# Fitting an antibody to a charged helical surface

How does a binder grip a surface where nonpolar side chains lie among charged ones? It must cover the nonpolar atoms while leaving each charge either a partner or access to water. We meet this problem on the polymerase beta nucleotidyltransferase domain-containing protein of *Rhodopila globiformis*, and our binder is an antibody Fv.

Target sequence: MGSSAELLQRFRRDAERLYPVRLDRAILFGSRARGDAREDSDWDIALFIADFDRGRESRPLNFLCADYRLRGLKVSAIGLPTNRHGVDPGLLKHIDHDGVSL

Starting antibody: VH: QVQLLESGAVLARPGTSVKISCKASGFTITSHMMHWVKQRPGQGLEWIGGNNLKNGKVMYDPKFQGRVTITADTSTSTVFMELSSLRSEDTAVYYCARETYARFAYWGQGTLVTVSS VL: DIQMTQSPSSLSASVGDRVTITCKASQDRRYLFSWYQQKPEKAPKSLIYYLEDLADGVPSRFSGSGSGTDYTLTISSLQPEDFATYYCLQPGPETVTFGGGTKVEIK

Modelled complex:
């Protein structure tokens, strides 16, 4: 098992392979980004993906997260359209306020 | 409508090079991963490589690394594959394909390359 | 990268038969798994993607499934237009891997 930084970078590369050309940004947010996380806190990640289709494309992402949880990194990732259309404003505020690029 | 139109059949001698084109219409080639696939007569499909024009990365199957170069010209919406040091086993049909939703959704008609002995 | 074994390499079946084609992949990347149909002298045609989703225009007699290392394409009731060669595909981290193909012949 690698360090959290190594696992996060590996997660970033795996996400890029899921959504090639289309993954624009990966943003760590929430308590891990703020630095006030507990040991058991999730790693909250927002993936901005061009033309993301939640109905068709969430299953691959959810499976990737489950794989990383088995590796010891509690990833909680969500795919979002790059143009932010239809995204909950409260969620966007948290990402914009706390977010750190991976 | 999406179309991929490949260049015409090629007869080549061993030790030379061939460059195949794949002209795309109906989409922006920087918005999709573009791939090349080999099929020898009577044989299965073999992936050669794929081009991510957004970040400039090209992936190659190790079997072809060093002999193949995948490039593109965005102004003409054309992807190219050049294969050097041709051998008889390079006789095959070469397809270009566009990846969408983790599948090769659109394919060119194929380019037959024949390497004469 | 991905090691892939597709079986059988060929089979003969009658119209109406249930046909099952299997790919074993060395990694569980199940939601990147796809299937292709190829008829003689034609480019391959996308059949199934994201493990189990039918491509546009593909009849519902085709289905895909799998988990772990084992993936299956099923044709529930074989039709004359289904004789073709079928290929699985799974993208890996650095490469893309096709199965070796299964030729389906109608008796």
């Amino acid at each position: 098992m690698g360090s959290s930084a190594e696992l996060l970078q590996r997660f970033r590369r795996d996400a890029e392979r899921l959504y090639p050309v289309r993954l624009d940004r990966a943003i760590l947010f929430g308590s891990r980004a703020r630095g006030d996380a507990r040991e058991d806190s999730d790693w909250d990640i927002a993936l901005f993906i061009a033309d993301f289709d939640r109905g068709r494309e969430s299953r691959p992402l959810n499976f990737l997260c489950a794989d990383y949880r088995l590796r010891g990194l509690k990833v909680s990732a969500i795919g979002l359209p790059t143009n932010r259309h239809g995204v909950d404003p409260g969620l966007l505020k948290h990402i914009d306020h706390d977010g750190v690029s991976l | 409508q999406v179309q991929l139109l490949e260049s015409g059949a090629v007869l080549a001698r061993p030790g030379t090079s061939v460059k195949i084109s794949c002209k795309a219409s109906g989409f922006t080639i920087t918005s999709h991963m573009m791939h090349w696939v080999k099929q020898r007569p009577g044989q299965g499909l073999e992936w050669i490589g794929g081009n991510n024009l957004k970040n400039g990365k090209v992936m190659y199957d190790p079997k072809f690394q060093g002999r193949v170069t995948i490039t593109a010209d965005t102004s003409t919406s054309t992807v190219f594959m050049e294969l050097s040091s041709l051998r008889s086993e390079d006789t095959a049909v070469y397809y270009c394909a566009r990846e969408t939703y983790a599948r090769f959704a659109y394919w060119g008609q194929g380019t037959l390359v024949t390497v004469s002995s | 990268d991905i090691q892939m074994t597709q079986s059988p390499s060929s089979l003969s079946a009658s119209v109406g038969d249930r046909v099952t084609i299997t790919c074993k992949a060395s990694q569980d990347r199940r939601y990147l798994f796809s299937w292709y149909q190829q008829k003689p002298e034609k480019a391959p045609k996308s059949l199934i993607y994201y493990l189990e989703d039918l491509a546009d225009g593909v009849p519902s007699r085709f289905s895909g499934s799998g988990s772990g290392t084992d993936y299956t394409l099923t044709i529930s009731s074989l039709q004359p237009e289904d004789f073709a060669t079928y290929y699985c595909l799974q993208p890996g981290p650095e490469t893309v891997t096709f199965g070796g193909g299964t030729k389906v012949e109608i008796k």

Every structure and every effect on binding here comes from computation, not experiment. Numbering runs sequentially along each chain, without an antibody numbering scheme. Antibody residues are labelled heavy or light, and all others belong to the target.

At the start, the light chain lies against the stretch from R56 to F63, heavy CDR-H2 meets V21, and both chains reach R17. Each mutant is made from the best design so far, the incumbent, and compared with it.

## The V21 loop and the stretch from R56 to F63

The first mutant combines heavy H32->Y, heavy N52->D and light E52->D. The histidine grazes V21, the asparagine rests against it, and the glutamate forms a salt bridge with R59. For this mutant, predicted affinity declines sharply. The antibody docks differently: heavy Y32 meets P20, heavy D52 has no lasting partner, and light D52 still pairs with R59. We cannot assign the loss to any one mutation.

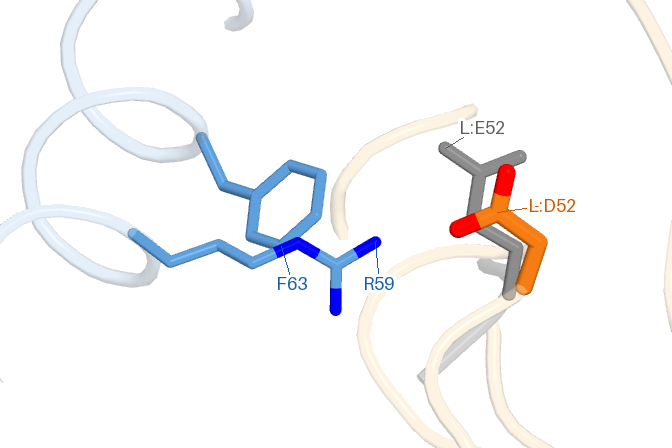
Light E52->D near R59 and F63, with the old binder overlaid on the new pose; the old side chain is gray, the new one orange and target residues blue. These views use one predicted model apiece and draw its polar contacts as dashes; some don't hold up in repeat predictions, and the text doesn't count them.

Next come heavy K54->I, light R30->L and light Y31->W. The lysine pairs with D24, touches V21 and hydrogen-bonds to its backbone. The arginine lies on F63, and the tyrosine covers R59, P60 and F63. Modelled binding drops steeply, and no reliable docking arrangement emerges. Isoleucine cannot make the lysine's polar bonds, which may be part of the cause.

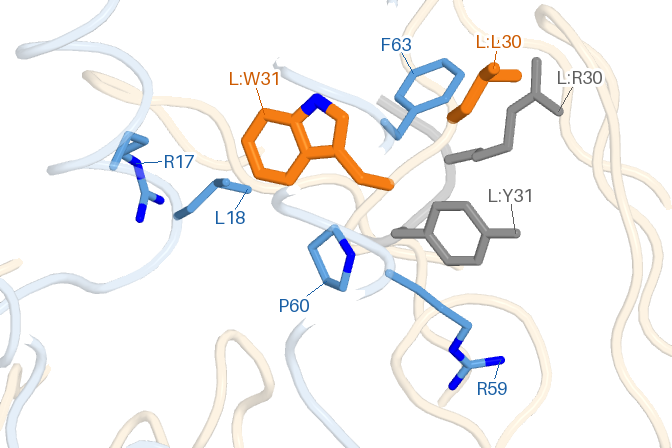
Light Y31->W and light R30->L, overlaid on the earlier pose, with R17, L18, R59, P60 and F63.

Light Y49->Q changes a framework tyrosine that leans on R56. This mutant is predicted to perform far worse than the incumbent, and its placement becomes uncertain. An aromatic ring offers arginine a broad, flat surface, and this docking arrangement may depend on that support.

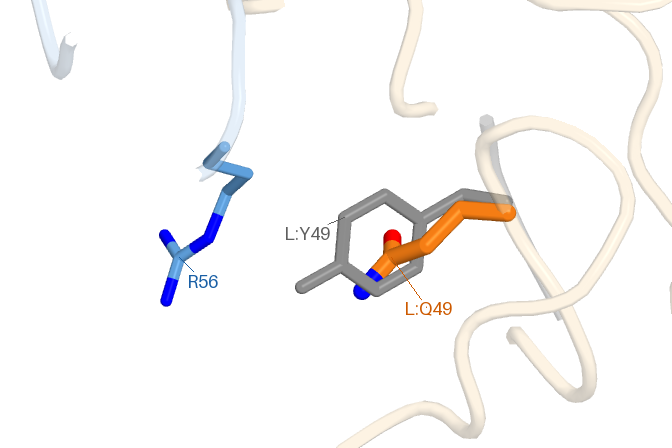
Light Y49->Q, overlaid on the earlier pose, beside R56.

Light Y31->N replaces the ring over R59, P60 and F63 with a small amide. The mutant is expected to lose affinity. Asparagine still touches P60 and F63 and hydrogen-bonds to the P60 backbone, but gives up R59. Light Y50 trades R56 for L18, and light D28 sits near the similarly charged D67. The new hydrogen bond probably cannot repay that repulsion and the reduced nonpolar cover.

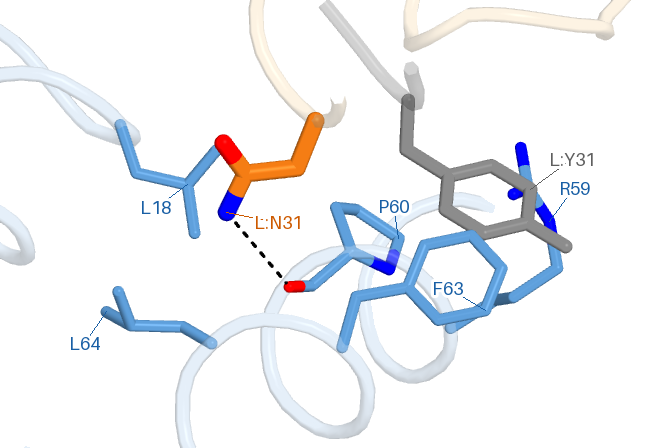
Light Y31->N among L18, R59, P60, F63 and L64.

Now take heavy H32->Y, light Y31->F and light E52->D, which alter the glancing contact with V21, the ring over R59, P60 and F63, and a salt bridge to R59. If we introduce them together, we see much looser predicted binding. No dependable pose results, so contacts cannot explain why. Even conservative-looking mutations can be costly in combination.

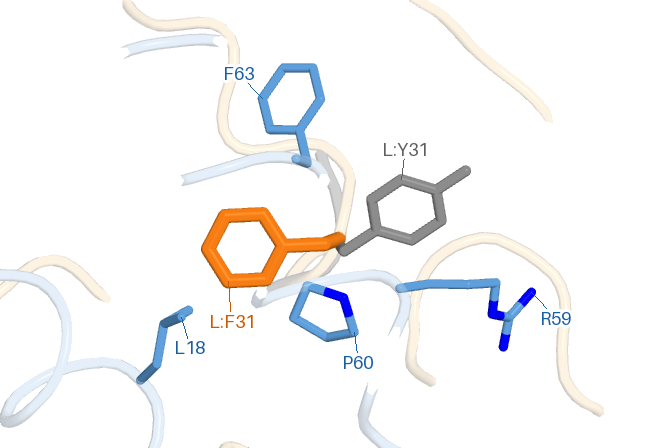
Light Y31->F, overlaid on the earlier pose, with L18, R59, P60 and F63.

## Around D14, R17 and V21

Light P93->N changes a CDR-L3 proline that only brushes R17. Under this mutation, the modelled interaction is favoured, and the mutant becomes the incumbent. The asparagine hydrogen-bonds to D14, while heavy Y101 gains a hydrogen bond to R56 and light Y31 leaves R59. Proline has no hydrogen to donate, so placing a donor beside a carboxylate is a plausible source of the gain.

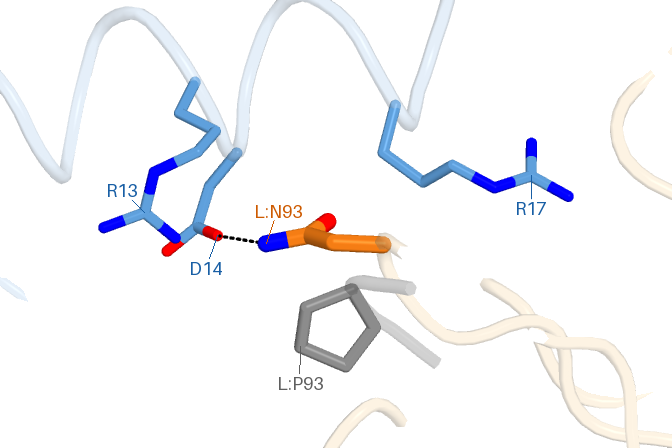
Light P93->N with R13, D14 and R17.

To this background we add heavy T30->V, light R29->S and light G92->F. The threonine skims V21, the arginine pairs with D14, and the glycine backbone hydrogen-bonds to R17. Computed affinity declines greatly. Valine still skims V21, but neither new light residue holds the target, and heavy E99 loses its salt bridge to R17. Disruption of the polar network around D14 and R17 is the likely cost.

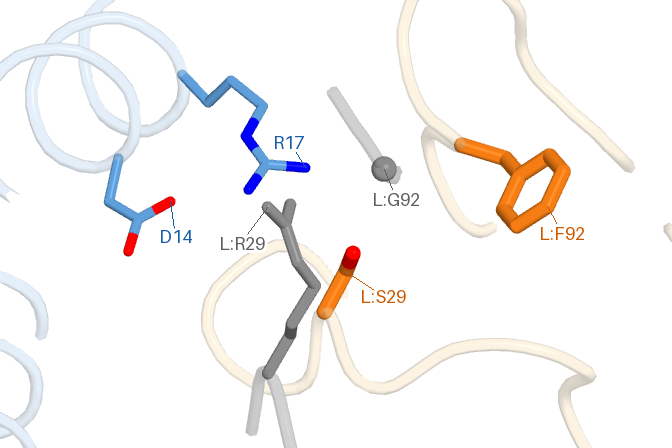
Light R29->S and light G92->F with D14 and R17.

We next try heavy H32->Y alone, at the fringe of V21. Binding holds about steady in the model, and we keep the incumbent. Tyrosine makes only glancing contact with V21 and D51, probably too little to matter. This suggests that its companions caused the earlier losses, although the background has since changed.

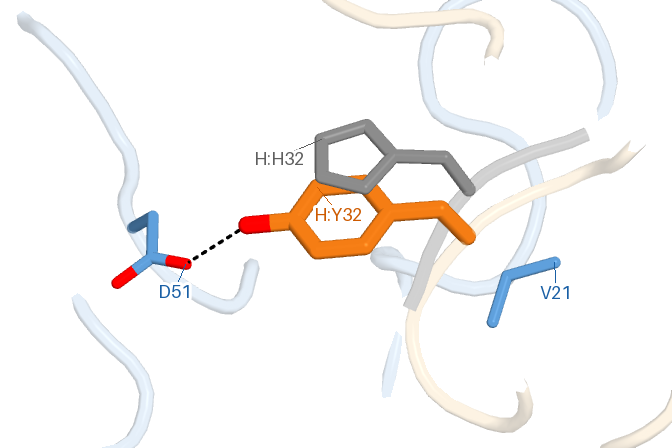
Heavy H32->Y beside V21 and D51.

## CDR-L2 and the surrounding loops

Heavy K54->Y, light R29->K and light Y50->F arrive together. The lysine engages V21 and D24, the arginine pairs with D14, and the tyrosine lies against R56, E57 and P60, hydrogen-bonding to E57. The mutant is predicted to perform worse than the incumbent. In a different pose, heavy Y54 meets L70 and R71, light K29 meets D42, and light F50 meets N62, F63 and A66. The discarded polar bonds may have helped set the antibody's orientation.

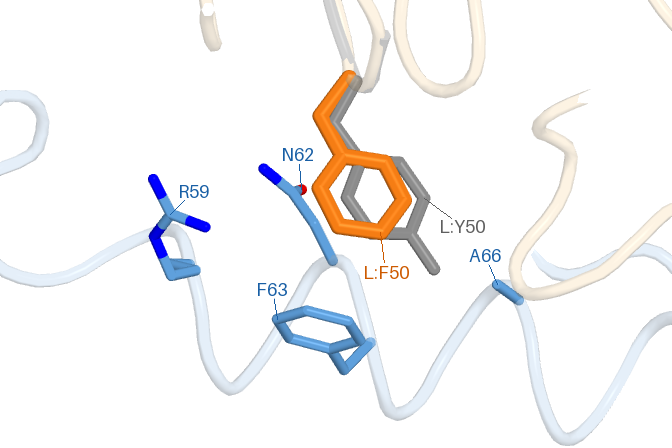
Light Y50->F with R59, N62, F63 and A66, the old binder overlaid on the new pose.

Consider heavy S31->D, light R30->W and light Y49->L. The serine grazes V21 and R22, the arginine rests on F63, and the tyrosine both touches and hydrogen-bonds to R56. This mutant is expected to lose a great deal of affinity. It cannot be placed with confidence, which echoes the earlier replacement of light Y49, though the other mutations may contribute.

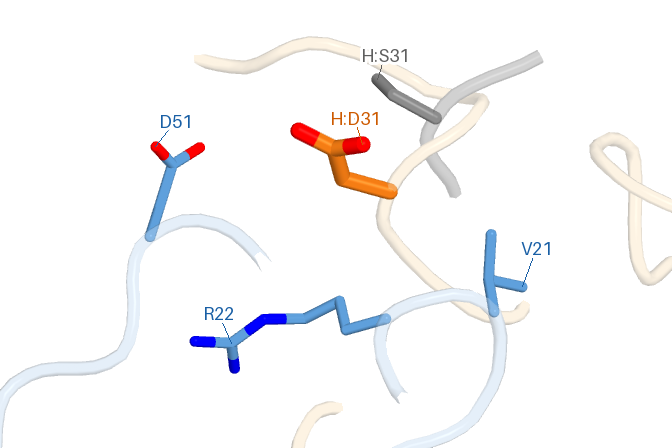
Heavy S31->D with V21, R22 and D51.

Light Y50->M exchanges the tyrosine that contacts R56, E57 and P60 for a flexible thioether. If we introduce it, we see far looser computed binding. The antibody slides, methionine settles on P60 and F63, and heavy Y101 leaves R56 for L18 and Y19. The rigid ring, its hydrogen bond to E57, or both probably help seat the incumbent.

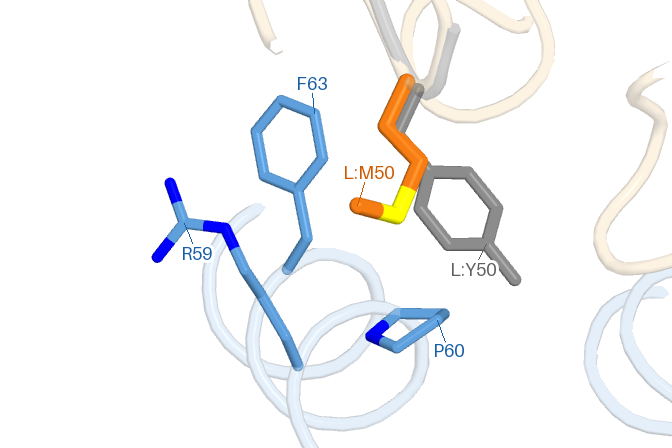
Light Y50->M with R59, P60 and F63, the old binder overlaid on the new pose.

Light E52->T shortens and neutralizes a side chain that lies along R59 and forms a salt bridge with it. The predicted interaction is essentially unaffected, so the incumbent stays. Threonine hydrogen-bonds to R59, while heavy Y101 loses its hydrogen bond to R56 and light Y49 its packing there. A neutral polar partner for R59 appears sufficient at this position.

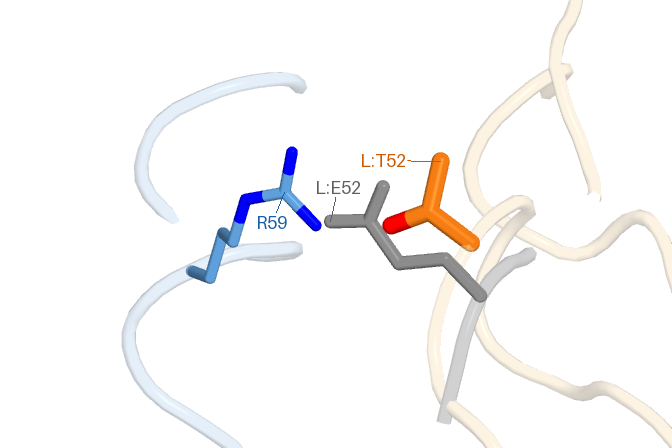
Light E52->T beside R59.

## CDR-H3 and CDR-L3 near R17

The next mutant carries heavy E99->D, light R30->Y and light P91->E. The glutamate pairs with R17, the arginine touches F63, and the proline sits against R17. Predicted affinity declines steeply. Heavy D99 merely brushes P20, light Y30 finds no stable partner, and light E91 hardly reaches R17. Nearby acids are apparently not enough, since a salt bridge also needs suitable reach and direction.

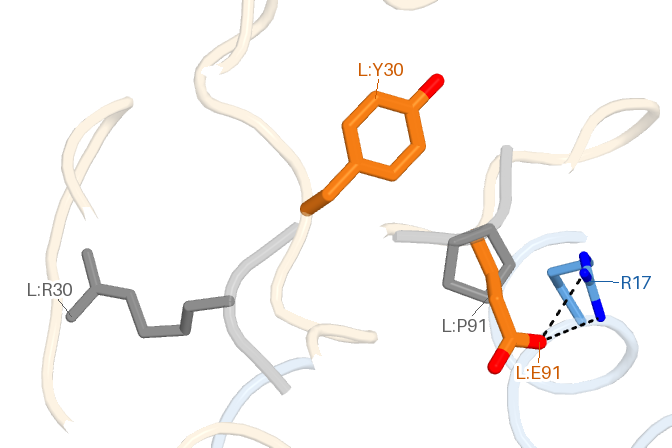
Light R30->Y and light P91->E with R17, the old binder overlaid on the new pose.

With light P91->Y, we try a large aromatic in place of the proline against R17. Binding drops, according to the model. Tyrosine makes only slight contact with R17, the heavy E99 salt bridge disappears, and heavy Y101 loses its hydrogen bond to R56. A mutation in one chain can thus cost contacts in the other.

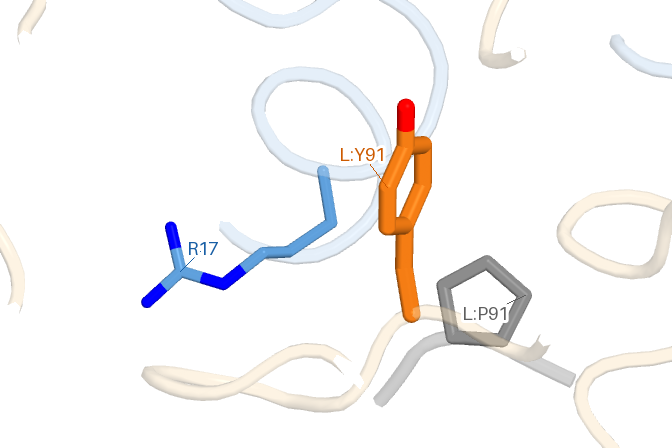
Light P91->Y beside R17.

Light P91->T puts a small, branched residue at the same R17 contact. In the prediction, it performs far worse than the incumbent. Threonine keeps no regular contact with the target, and heavy E99 again loses R17. Since large and small replacements both suffer, proline probably supplies a particular loop shape that helps hold R17 beside heavy E99.

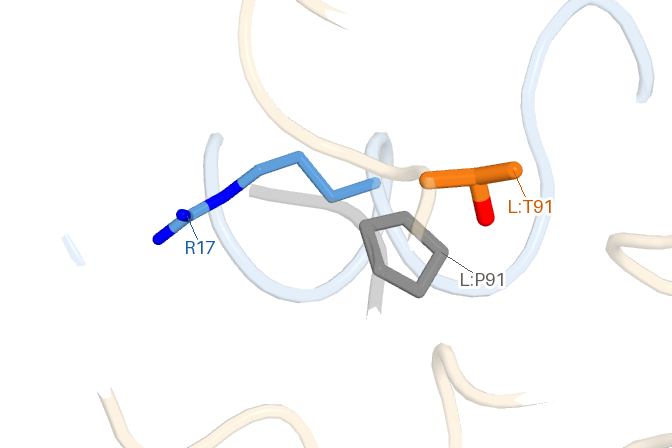
Light P91->T beside R17.

Heavy T100->D adds a negative charge at a CDR-H3 position with no persistent target contact. The mutant is predicted to gain affinity and becomes the incumbent, retaining light N93. Aspartate has no persistent contact either, although light Y31 returns to R59. The contacts do not really explain the gain; longer-range attraction to the target's arginines is one possibility.

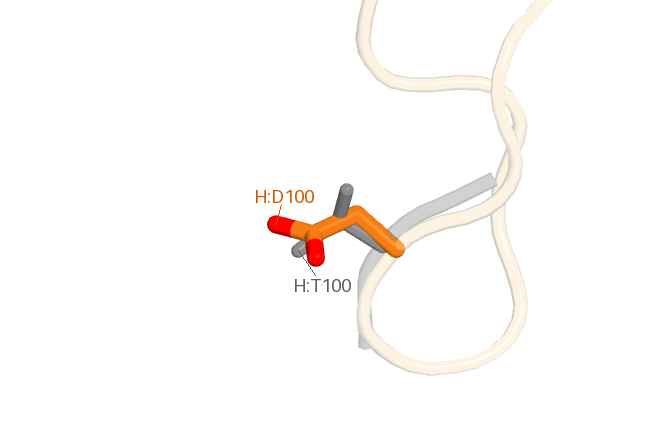
Heavy T100->D, with no target residue close enough to be drawn.

## CDR-H2, CDR-L1 and the light framework

Now we combine heavy N55->K, light Y31->I and light Y49->Q. The asparagine just reaches E16, light Y31 covers R59, P60 and F63, and light Y49 touches and hydrogen-bonds to R56. With these mutations we see tighter predicted binding, and all three pass into the incumbent.

The pose shifts. Heavy K55 forms a salt bridge with E16 and hydrogen-bonds to the P20 backbone, which heavy N52 now also binds. Light I31 nestles among L18, F63, L64 and D67. Light Q49 has no lasting partner, and heavy Y101 leaves R56, touching Y19 and hydrogen-bonding to E57.

Lysine has the reach and charge for E16, and isoleucine suits a leucine-rich patch, but neither is tested alone. Light Y49->Q, so damaging by itself in the starting design, is probably tolerated because the shifted interface relies less on R56.

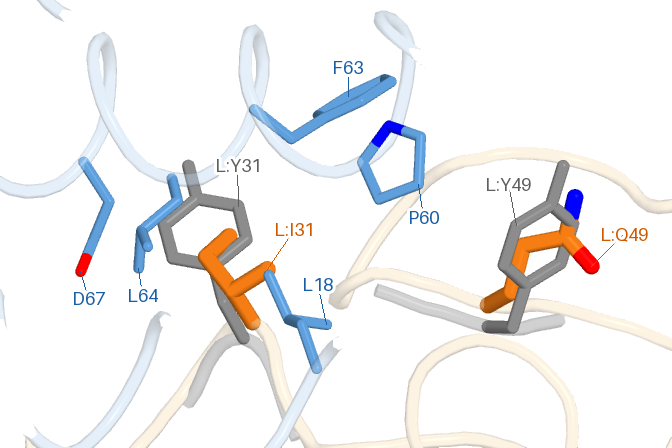
Light Y31->I and light Y49->Q with L18, P60, F63, L64 and D67, the old binder overlaid on the new pose.

Light D28->W replaces an aspartate that now holds R10 and R71 through salt bridges and backbone hydrogen bonds. Under this mutation, the computed interaction is disfavoured. Tryptophan lies against R71 and keeps that backbone bond, but the salt bridges and the link to R10 vanish. Added surface seems a poor substitute for negative charge between arginines.

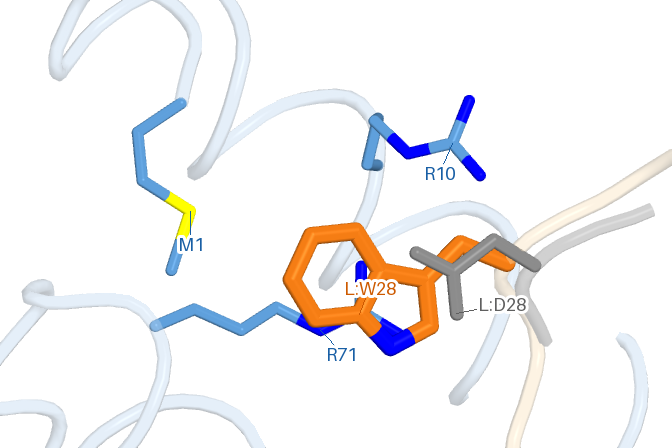
Light D28->W with M1, R10 and R71.

## What this target wants

The best design carries light P93->N, heavy T100->D, heavy N55->K, light Y31->I and light Y49->Q. Its predicted binding is far better than that of the start, and its interface is modelled with confidence.

Final antibody: VH: QVQLLESGAVLARPGTSVKISCKASGFTITSHMMHWVKQRPGQGLEWIGGNNLKKGKVMYDPKFQGRVTITADTSTSTVFMELSSLRSEDTAVYYCAREDYARFAYWGQGTLVTVSS VL: DIQMTQSPSSLSASVGDRVTITCKASQDRRILFSWYQQKPEKAPKSLIQYLEDLADGVPSRFSGSGSGTDYTLTISSLQPEDFATYYCLQPGNETVTFGGGTKVEIK

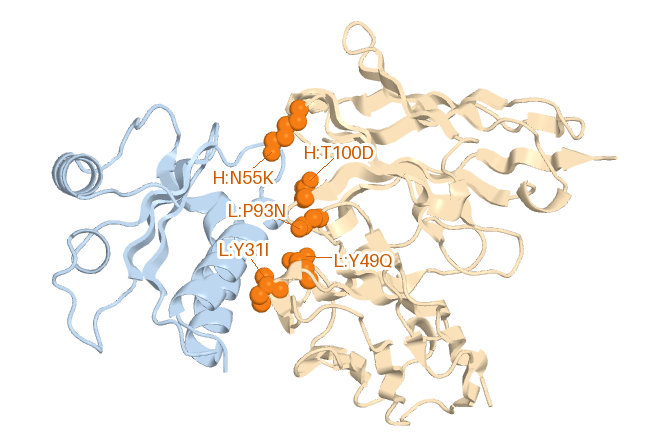
The whole final complex, with the target pale blue, the binder pale orange and side chains that differ from the start as orange spheres.

The predictions favour nonpolar cover for the patch formed by L18, P60, F63 and L64. Aliphatic light I31 and light L32 provide it together with aromatic light Y50 and heavy Y101, the last also hydrogen-bonding to E57.

Around this patch, they favour complementary charges with enough reach. Acidic light D28 meets R10 and R71, heavy E99 meets R17, and light D53 meets R59. Basic light R29 meets D14, light R30 meets D67, and heavy K55 meets E16. Of these, only light D28 is tested by a single mutation.

At R17, the preferred arrangement keeps light P91 and the backbone hydrogen bond from light G92. At the target loop, heavy N52 and heavy K55 bond to the P20 backbone, while heavy M33 and heavy K54 cover P20 and V21. Light N93 and heavy D100 each improve predicted binding when introduced, although neither is among the main final contacts.

The predictions discourage replacing light P91, putting methionine at light 50 or asparagine at light 31, and trading the charge of light D28 for bulk. Such preferences can depend on the pose, as light 49 shows, so we should reassess them whenever the antibody shifts.